Client: The target is a DUF2808 domain-containing protein from Acaryochloris: MTTEVKSGVAMAVKARIFGSLVASLAAFVPSATQAVQLADGTVHFVGVPRLLQARTTNKDAGDFGATYYFTLSVPDDAGEPLQRVMFEQREGLNRVKFLPQRTRAFADQRRRQPVIPSDVQIDEQGRVSVWFDPPIAPGETLVVGLRPRRNPYTDGVYLFGVTAFPAGEKSQGQFLGFGRLHFYDNFRFHSAW

The starting antibody Fv, numbered sequentially along each chain, is: VH: QVQLQQSGTELMRPGASVKISCKAFGYDITYSGLNWMKQRPGQGLDWIGYIEAQVDITTNNRKFKGKATLTVDRSSSTAYMELSSLTSEDSAVYYCARQSPRRLVDDYWGQGTLVTVSA VL: DIVLTQSPTYLAVSLGQRATISCRASESVDLNGISRLHWYQQKPGQPPKLLIYRASNLESGIPARFSGSGSRTDFTLTINPVETDDVATYYCQQKYSLKITFGSGTKLEIK

Folding the sequences together gives this model.
Amino acid sequence: MTTEVKSGVAMAVKARIFGSLVASLAAFVPSATQAVQLADGTVHFVGVPRLLQARTTNKDAGDFGATYYFTLSVPDDAGEPLQRVMFEQREGLNRVKFLPQRTRAFADQRRRQPVIPSDVQIDEQGRVSVWFDPPIAPGETLVVGLRPRRNPYTDGVYLFGVTAFPAGEKSQGQFLGFGRLHFYDNFRFHSAW
Amino acid sequence: QVQLQQSGTELMRPGASVKISCKAFGYDITYSGLNWMKQRPGQGLDWIGYIEAQVDITTNNRKFKGKATLTVDRSSSTAYMELSSLTSEDSAVYYCARQSPRRLVDDYWGQGTLVTVSA
Amino acid sequence: DIVLTQSPTYLAVSLGQRATISCRASESVDLNGISRLHWYQQKPGQPPKLLIYRASNLESGIPARFSGSGSRTDFTLTINPVETDDVATYYCQQKYSLKITFGSGTKLEIK
Repeated sequence: MTTEVKSGVAMAVKARIFGSLVASLAAFVPSATQAVQLADGTVHFVGVPRLLQARTTNKDAGDFGATYYFTLSVPDDAGEPLQRVMFEQREGLNRVKFLPQRTRAFADQRRRQPVIPSDVQIDEQGRVSVWFDPPIAPGETLVVGLRPRRNPYTDGVYLFGVTAFPAGEKSQGQFLGFGRLHFYDNFRFHSAW
Repeated sequence: QVQLQQSGTELMRPGASVKISCKAFGYDITYSGLNWMKQRPGQGLDWIGYIEAQVDITTNNRKFKGKATLTVDRSSSTAYMELSSLTSEDSAVYYCARQSPRRLVDDYWGQGTLVTVSA
Repeated sequence: DIVLTQSPTYLAVSLGQRATISCRASESVDLNGISRLHWYQQKPGQPPKLLIYRASNLESGIPARFSGSGSRTDFTLTINPVETDDVATYYCQQKYSLKITFGSGTKLEIK
């Protein structure tokens, strides 16, 4: 399918409308905004995805069975679907290790549409990339659930950088900021000893 | 139009180092992963490692740690693999291959670089 | 490491007949029901060429006489009918784990 090569252009009606016939012609707005493709061929989002939330189902340091959920919006005007999300732990006293085979996702403002990641890769530095084929359409709210092997042993704040990639050959990643998770010591474990 | 062009045949002595280039045409090597493979004469394929320059990811097969070093020059859209402390076991054809951005398959391969190590 | 075992190592098939090549993985290569198992053809003096991706999807430009099937640990590449252009070595590849591995290859010859 042919995609517009240059950045999307806002539809403009001429500032002065002479007569009613010109106004009716302006109503035929071309198709939706296309992704921005710069002169060097790189593909960027028009409306940048946003990291809305990061949360864990279990806040107890060292505990098992948690899922870390990251909620992203892919705006209506993104211009290109979302192909990949990358997660990198940037802060925290322990490195969290994830189970790629347990990764899950939803295109879900109401959790109605599970999305199956087409691939999940973890590199030697522990960065997690989650791929979608087909890519996630503009206008979706995407929730990605990462499954740690276990929670970090040391209580405190853990920051996960999140980067989104549009579909395309020269897909330029967009850093969305940090998902913040907070883990706490469990009084019961300390008391039971 | 995607094409990977590798540097030519290398005739080397044991103990030397060699640097093999893989230049991308029709796409920018920065934005796709690149795999390197080794194939000894009449034998199968061994994966050496993977590099993705945009996100600064490098993953090496443990078998080749200390042997192979992967880099990318973004300005020239050229990847490099350096093989150090060459022995006769390093005599092989070496391939670079692009990992496709959506399907994550090795869809375009360089023509191969023959390295021969002999006394 | 995930070991891929191909059989047979050598396969001689008459023109027009069916060739069947097996690839067995030492553990499942499926993630979310999608097999990370791919098939390549390599002719002498040439780099490998992608034939089938994700177990059963035919790569663009590859003749329909090539097909793939299987899931989890057991996979099959089928060439039907075999033509002279198919004389080559065939490899399966898994990309499920961080460490990519290949099968040892199956050399196809014409009887």

Consultant: Every structure here, and every gain, loss or tie, is computed rather than measured.

Client: How would LC R54L change the binder's engagement with the target?

Consultant: It weakens predicted engagement sharply. This CDR-L2 arginine forms a salt bridge with target D133, and the mutant has no reliable pose. Leucine cannot pair with that acid, which may explain the loss. The starting design remains the incumbent.

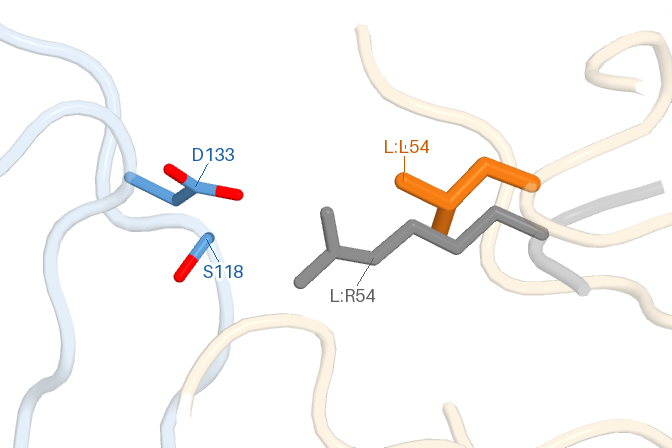
LC R54L is shown near target S118 and D133, with the old side chain gray, the new one orange and the target blue. Each close-up shows one of several predicted models, with close polar atoms joined by dashes; the text counts only contacts that most of the models share.

Client: If we swap in HC A53P, does the binder hold on any differently?

Consultant: Yes, it is predicted to hold better, and becomes the incumbent. Neither residue at this CDR-H2 position touches the target steadily, and HC R102 loses contact with target P135, so contacts don't explain the gain. Proline may stiffen the loop, supporting its binding neighbours.

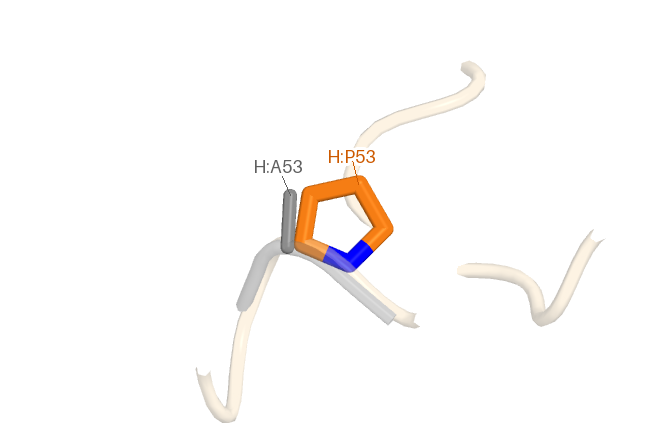
HC A53P is shown, with no target residue close enough to draw.

Client: Would HC P101D/LC L98F be a stronger or weaker candidate?

Consultant: Much weaker in the predictions, so both swaps are dropped. HC P101, in CDR-H3, makes a backbone hydrogen bond to target Q83 and rests against target E169. LC L98, in CDR-L3, meets target Q121 and D123. The mutant finds no convincing placement. Aspartate could repel that glutamate, but neither swap is isolated.

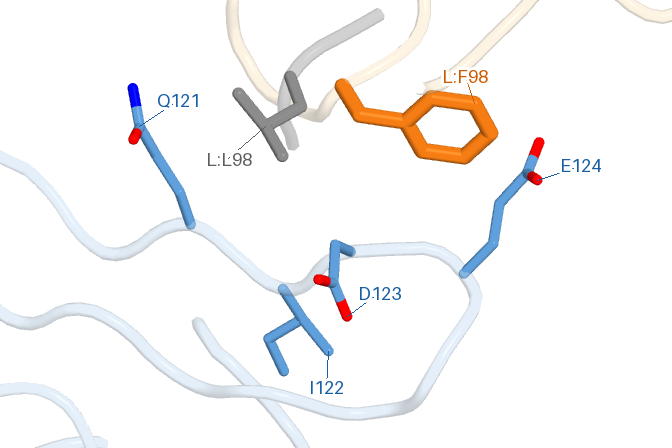
LC L98F is laid onto the earlier design's pose beside target Q121, I122, D123 and E124.

Client: Predict the direction in which LC N32L shifts affinity.

Consultant: Upward; predicted affinity rises, making this the incumbent. In CDR-L1, asparagine touches target I116, whereas leucine lies against target Q101, T103 and P117. That broader nonpolar packing plausibly outweighs LC L31 losing contact with target D119.

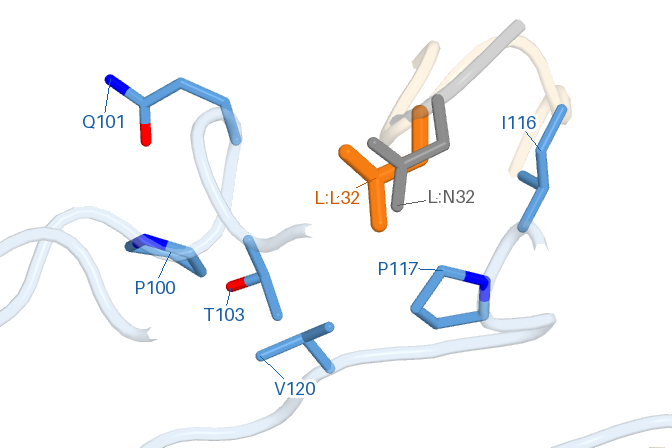
LC N32L is shown near target Q101, T103, I116 and P117.

Client: After HC R103T/LC L31Q, does binding go down?

Consultant: Yes, predicted binding falls steeply, and the incumbent stays. Both residues at HC 103, in CDR-H3, only graze target D133. In CDR-L1, leucine covers target P100, Q101 and V120; glutamine loses the proline contact but hydrogen-bonds to the valine's backbone. HC P101 also loses its bond to target Q83, and LC L98 leaves target Q121. Poorer hydrophobic packing is plausible, though either swap could contribute.

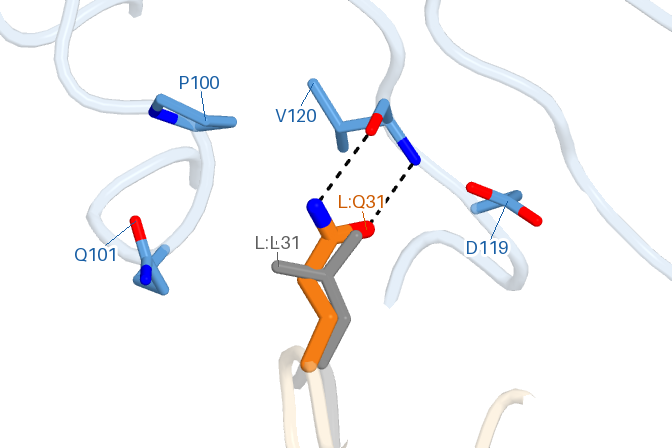
LC L31Q is shown near target P100, Q101, D119 and V120.

Client: How would HC D56Q/I57V change engagement?

Consultant: Predicted engagement is essentially unchanged, so neither CDR-H2 swap is kept. HC 56 still hydrogen-bonds to target R127 through its backbone, which may explain the tolerance. Valine at HC 57 meets target D123 as isoleucine does.

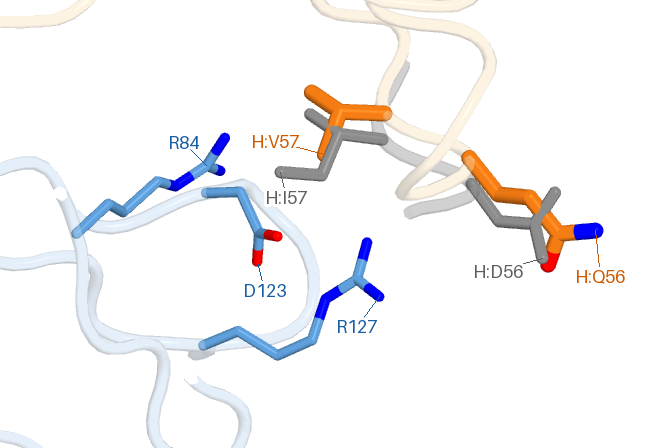
HC D56Q/I57V is shown near target R84, D123 and R127.

Client: With LC R36F, does the binder hold on any differently?

Consultant: Yes, its modelled hold is far poorer, and the swap is rejected. This CDR-L1 arginine hydrogen-bonds to the backbone of target S118 and forms a salt bridge with target D119. With phenylalanine, no dependable pose emerges. A bulky nonpolar ring probably suits this polar spot badly.

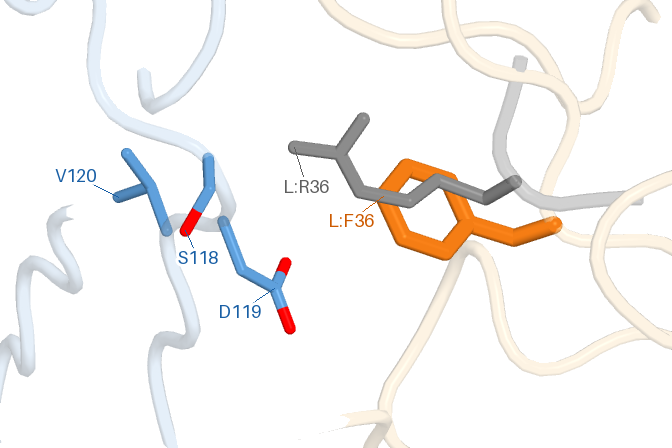
LC R36F is shown near target S118, D119 and V120.

Client: Would HC S32E/LC R36S be stronger or weaker?

Consultant: Far weaker, the predictions suggest, so the incumbent stands. HC S32, in CDR-H1, brushes target E169, which glutamate might repel. Serine at LC 36 is probably too short to reach target S118 and D119. The mutant's pose is uncertain, and the two effects cannot be separated.

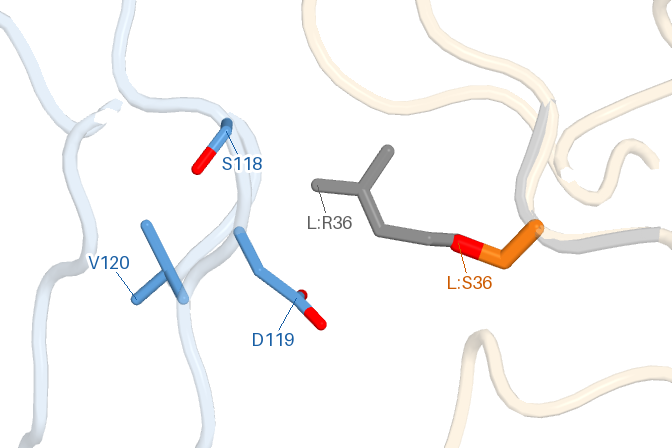
LC R36S is laid onto the earlier design's pose beside target S118, D119 and V120.

Client: Which way does LC L31G shift affinity?

Consultant: Steeply downward in the predictions, so leucine stays. Glycine gives up target P100 and V120 and scarcely reaches target Q101. LC L32 and Y96 pick up nearby contacts, but those to target Q83 and Q121 from HC P101 and LC L98 disappear. As with the glutamine mutant, this suggests the site needs leucine's hydrophobic bulk.

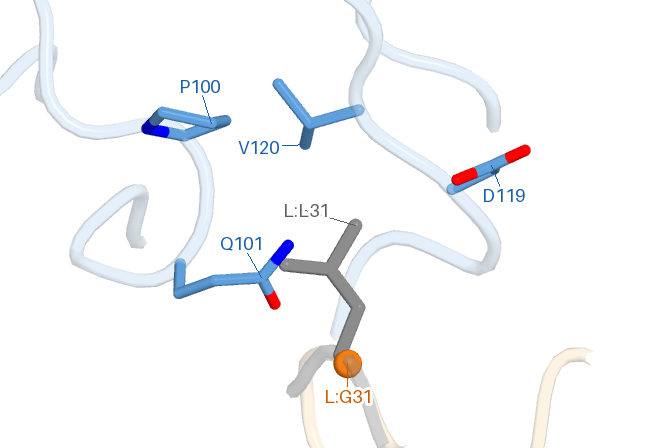
LC L31G is shown near target P100, Q101, D119 and V120.

Client: Does binding go down after HC P101A/R103K?

Consultant: No, predicted binding stays level, and the incumbent remains. Alanine keeps proline's contacts and adds a backbone hydrogen bond to target E169, while lysine loses arginine's faint touch on target D133. HC D107 also comes close to target E169, and their like charges may offset any benefit.

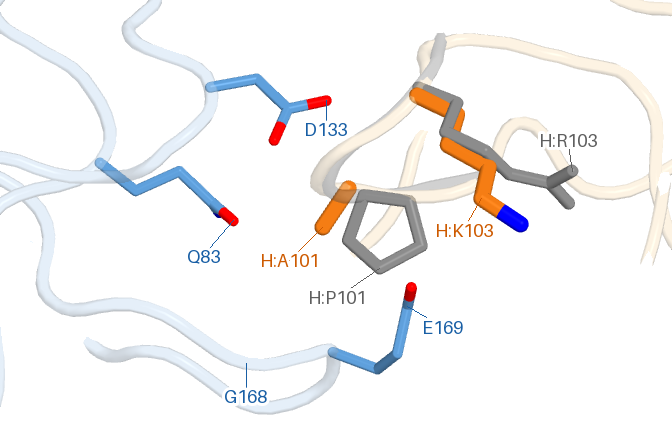
HC P101A/R103K is shown near target Q83, D133 and E169.

Client: How would LC R36N change engagement?

Consultant: It leaves predicted engagement about the same and is not adopted. Asparagine only skims target S118 and D119, so the salt bridge appears dispensable here. New hydrogen bonds, from HC N60 to target E124 and from LC S97 to target I122, may compensate. Unlike phenylalanine, asparagine also keeps the site polar.

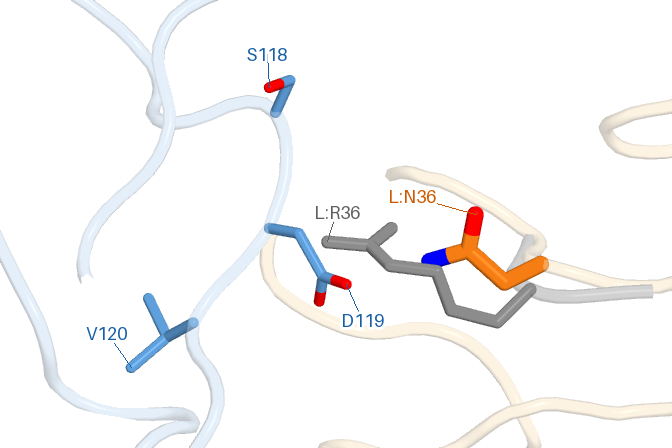
LC R36N is shown near target S118, D119 and V120.

Client: If we swap in HC L104Y, does the hold change?

Consultant: Yes, the predicted hold weakens greatly, so the incumbent stays. This CDR-H3 leucine nestles against target D119 and W131, while the tyrosine mutant has no trustworthy pose. A larger, rigid ring may fit that space poorly.

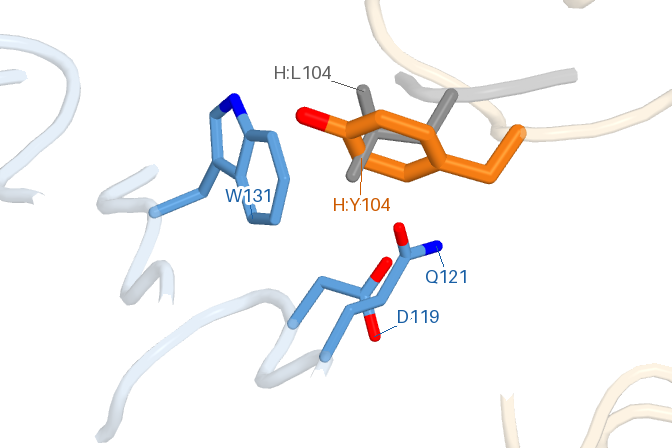
HC L104Y is shown near target D119, Q121 and W131.

Client: Would LC I34V be a stronger or weaker candidate?

Consultant: Neither; it is predicted to be equivalent, and isoleucine stays. The shorter valine loses this CDR-L1 position's steady contact with target S118, which suggests that contact contributes little.

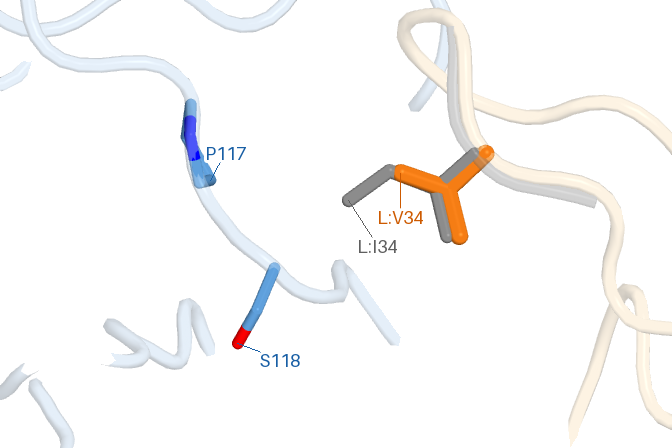
LC I34V is shown near target P117 and S118.

Client: Predict how LC Y96L shifts affinity.

Consultant: In neither direction; expected affinity holds steady, as does the incumbent. In CDR-L3, tyrosine grazes target Q101 and leucine grazes target Q121. LC L98 gains a backbone hydrogen bond to that same Q121 without evident benefit. LC 96 seems peripheral.

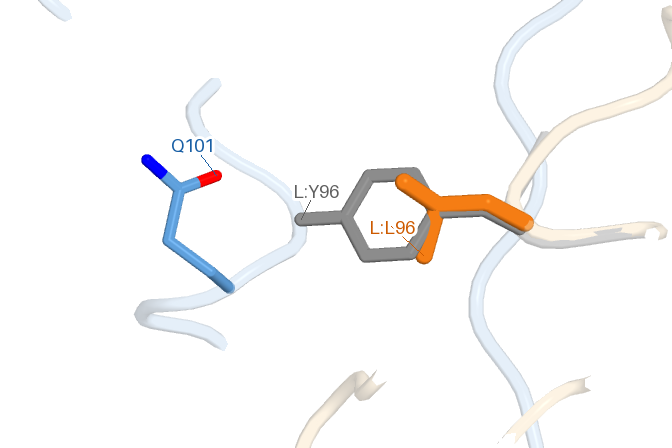
LC Y96L is shown near target Q101.

Client: After HC R102P/LC L98Y, does binding go down?

Consultant: No, predicted binding goes up, and this becomes the incumbent. In CDR-H3, proline gives up arginine's salt bridge with target D133 but still touches it and reaches target Q83. Tyrosine adds target I122 to leucine's contacts with target Q121 and D123, and LC S97 hydrogen-bonds to that isoleucine's backbone. HC P101 trades target Q83 and E169 for W131, while HC Y31 loses a hydrogen bond to target Q172. A firmer loop and wider strand coverage could both help, but neither swap earns the credit alone.

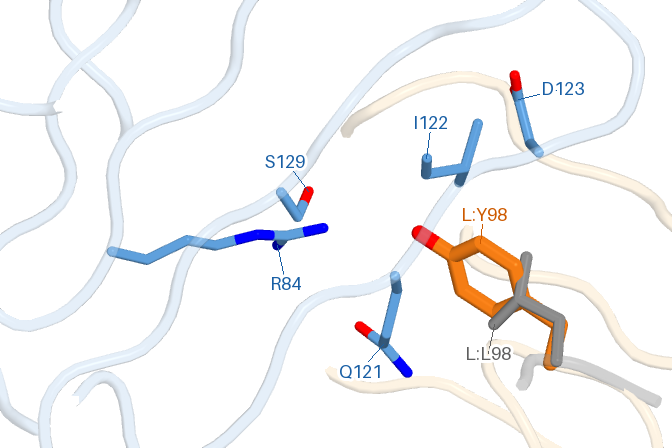
LC L98Y is shown near target Q121, I122 and D123.

Client: How would HC L104W/LC S97N change engagement?

Consultant: It weakens predicted engagement severely, and both swaps are discarded. Tryptophan keeps leucine's partners, reaches target Q121 and hydrogen-bonds to target D119. Asparagine, in CDR-L3, keeps serine's bond to target I122 and adds packing there. However, HC K65 in the framework loses its salt bridge with target E124, and HC P102 leaves target Q83 and D133. The big ring may displace the binder, though its effect is not isolated.

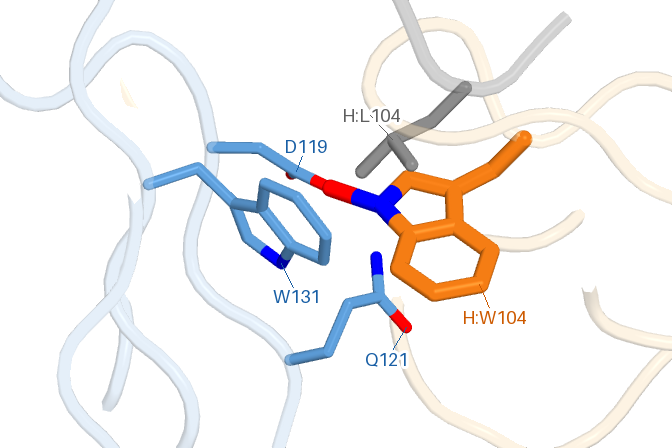
HC L104W is shown near target D119, Q121 and W131.

Client: With HC L104F, does the binder hold on any differently?

Consultant: Yes, it is predicted to hold far less well, so leucine stays. Phenylalanine adds target Q121 to D119 and W131, but HC P102 loses target Q83, LC S97 loses its bond to target I122, and LC Y98 loses target Q121. All three aromatic mutants fare badly, suggesting that a ring here disturbs neighbouring contacts.

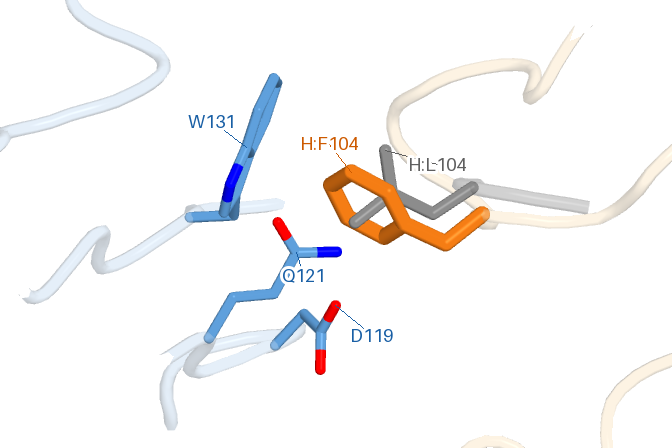
HC L104F is shown near target D119, Q121 and W131.

Client: Which design is best overall?

Consultant: The one carrying HC A53P/R102P and LC N32L/L98Y. It is predicted to bind far better than the start, with a confidently modelled interface. Its sequence is: VH: QVQLQQSGTELMRPGASVKISCKAFGYDITYSGLNWMKQRPGQGLDWIGYIEPQVDITTNNRKFKGKATLTVDRSSSTAYMELSSLTSEDSAVYYCARQSPPRLVDDYWGQGTLVTVSA VL: DIVLTQSPTYLAVSLGQRATISCRASESVDLLGISRLHWYQQKPGQPPKLLIYRASNLESGIPARFSGSGSRTDFTLTINPVETDDVATYYCQQKYSYKITFGSGTKLEIK

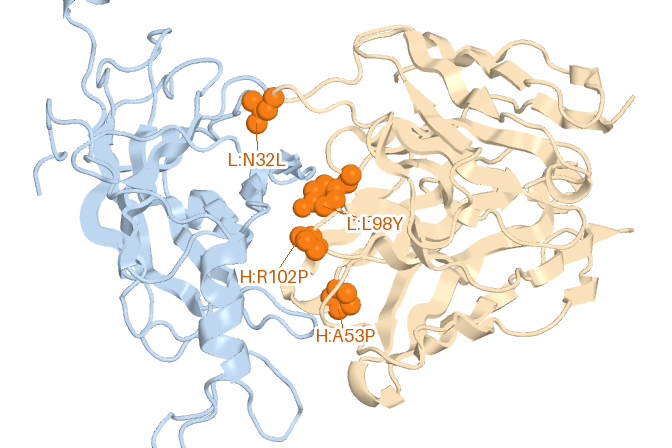
The final complex shows the target in pale blue, the binder in pale orange and the changed side chains as orange spheres.

Client: What does this target want from a binder?

Consultant: The predictions favor leucine at HC 104 against target D119 and W131, and leucines at LC 31 and 32 against target P100, Q101 and P117. They favor proline at HC 53 and, as a pair, HC P102 with LC Y98, the tyrosine covering target Q121 to D123. LC 36 takes arginine or asparagine. LC 54 prefers arginine to leucine, although its salt bridge is absent from the final model.

HC Y31, Q54 and V55 also carry the interface around target F165 and K170 to G173, and HC E52, K65 and R98 pair with target R84, E124 and E169 respectively. These are never varied, so their importance is inferred.

The predictions disfavor aromatics at HC 104, phenylalanine at LC 36 and glycine at LC 31. On evidence from paired swaps only, they also argue against glutamine at LC 31 and new acids near target E169.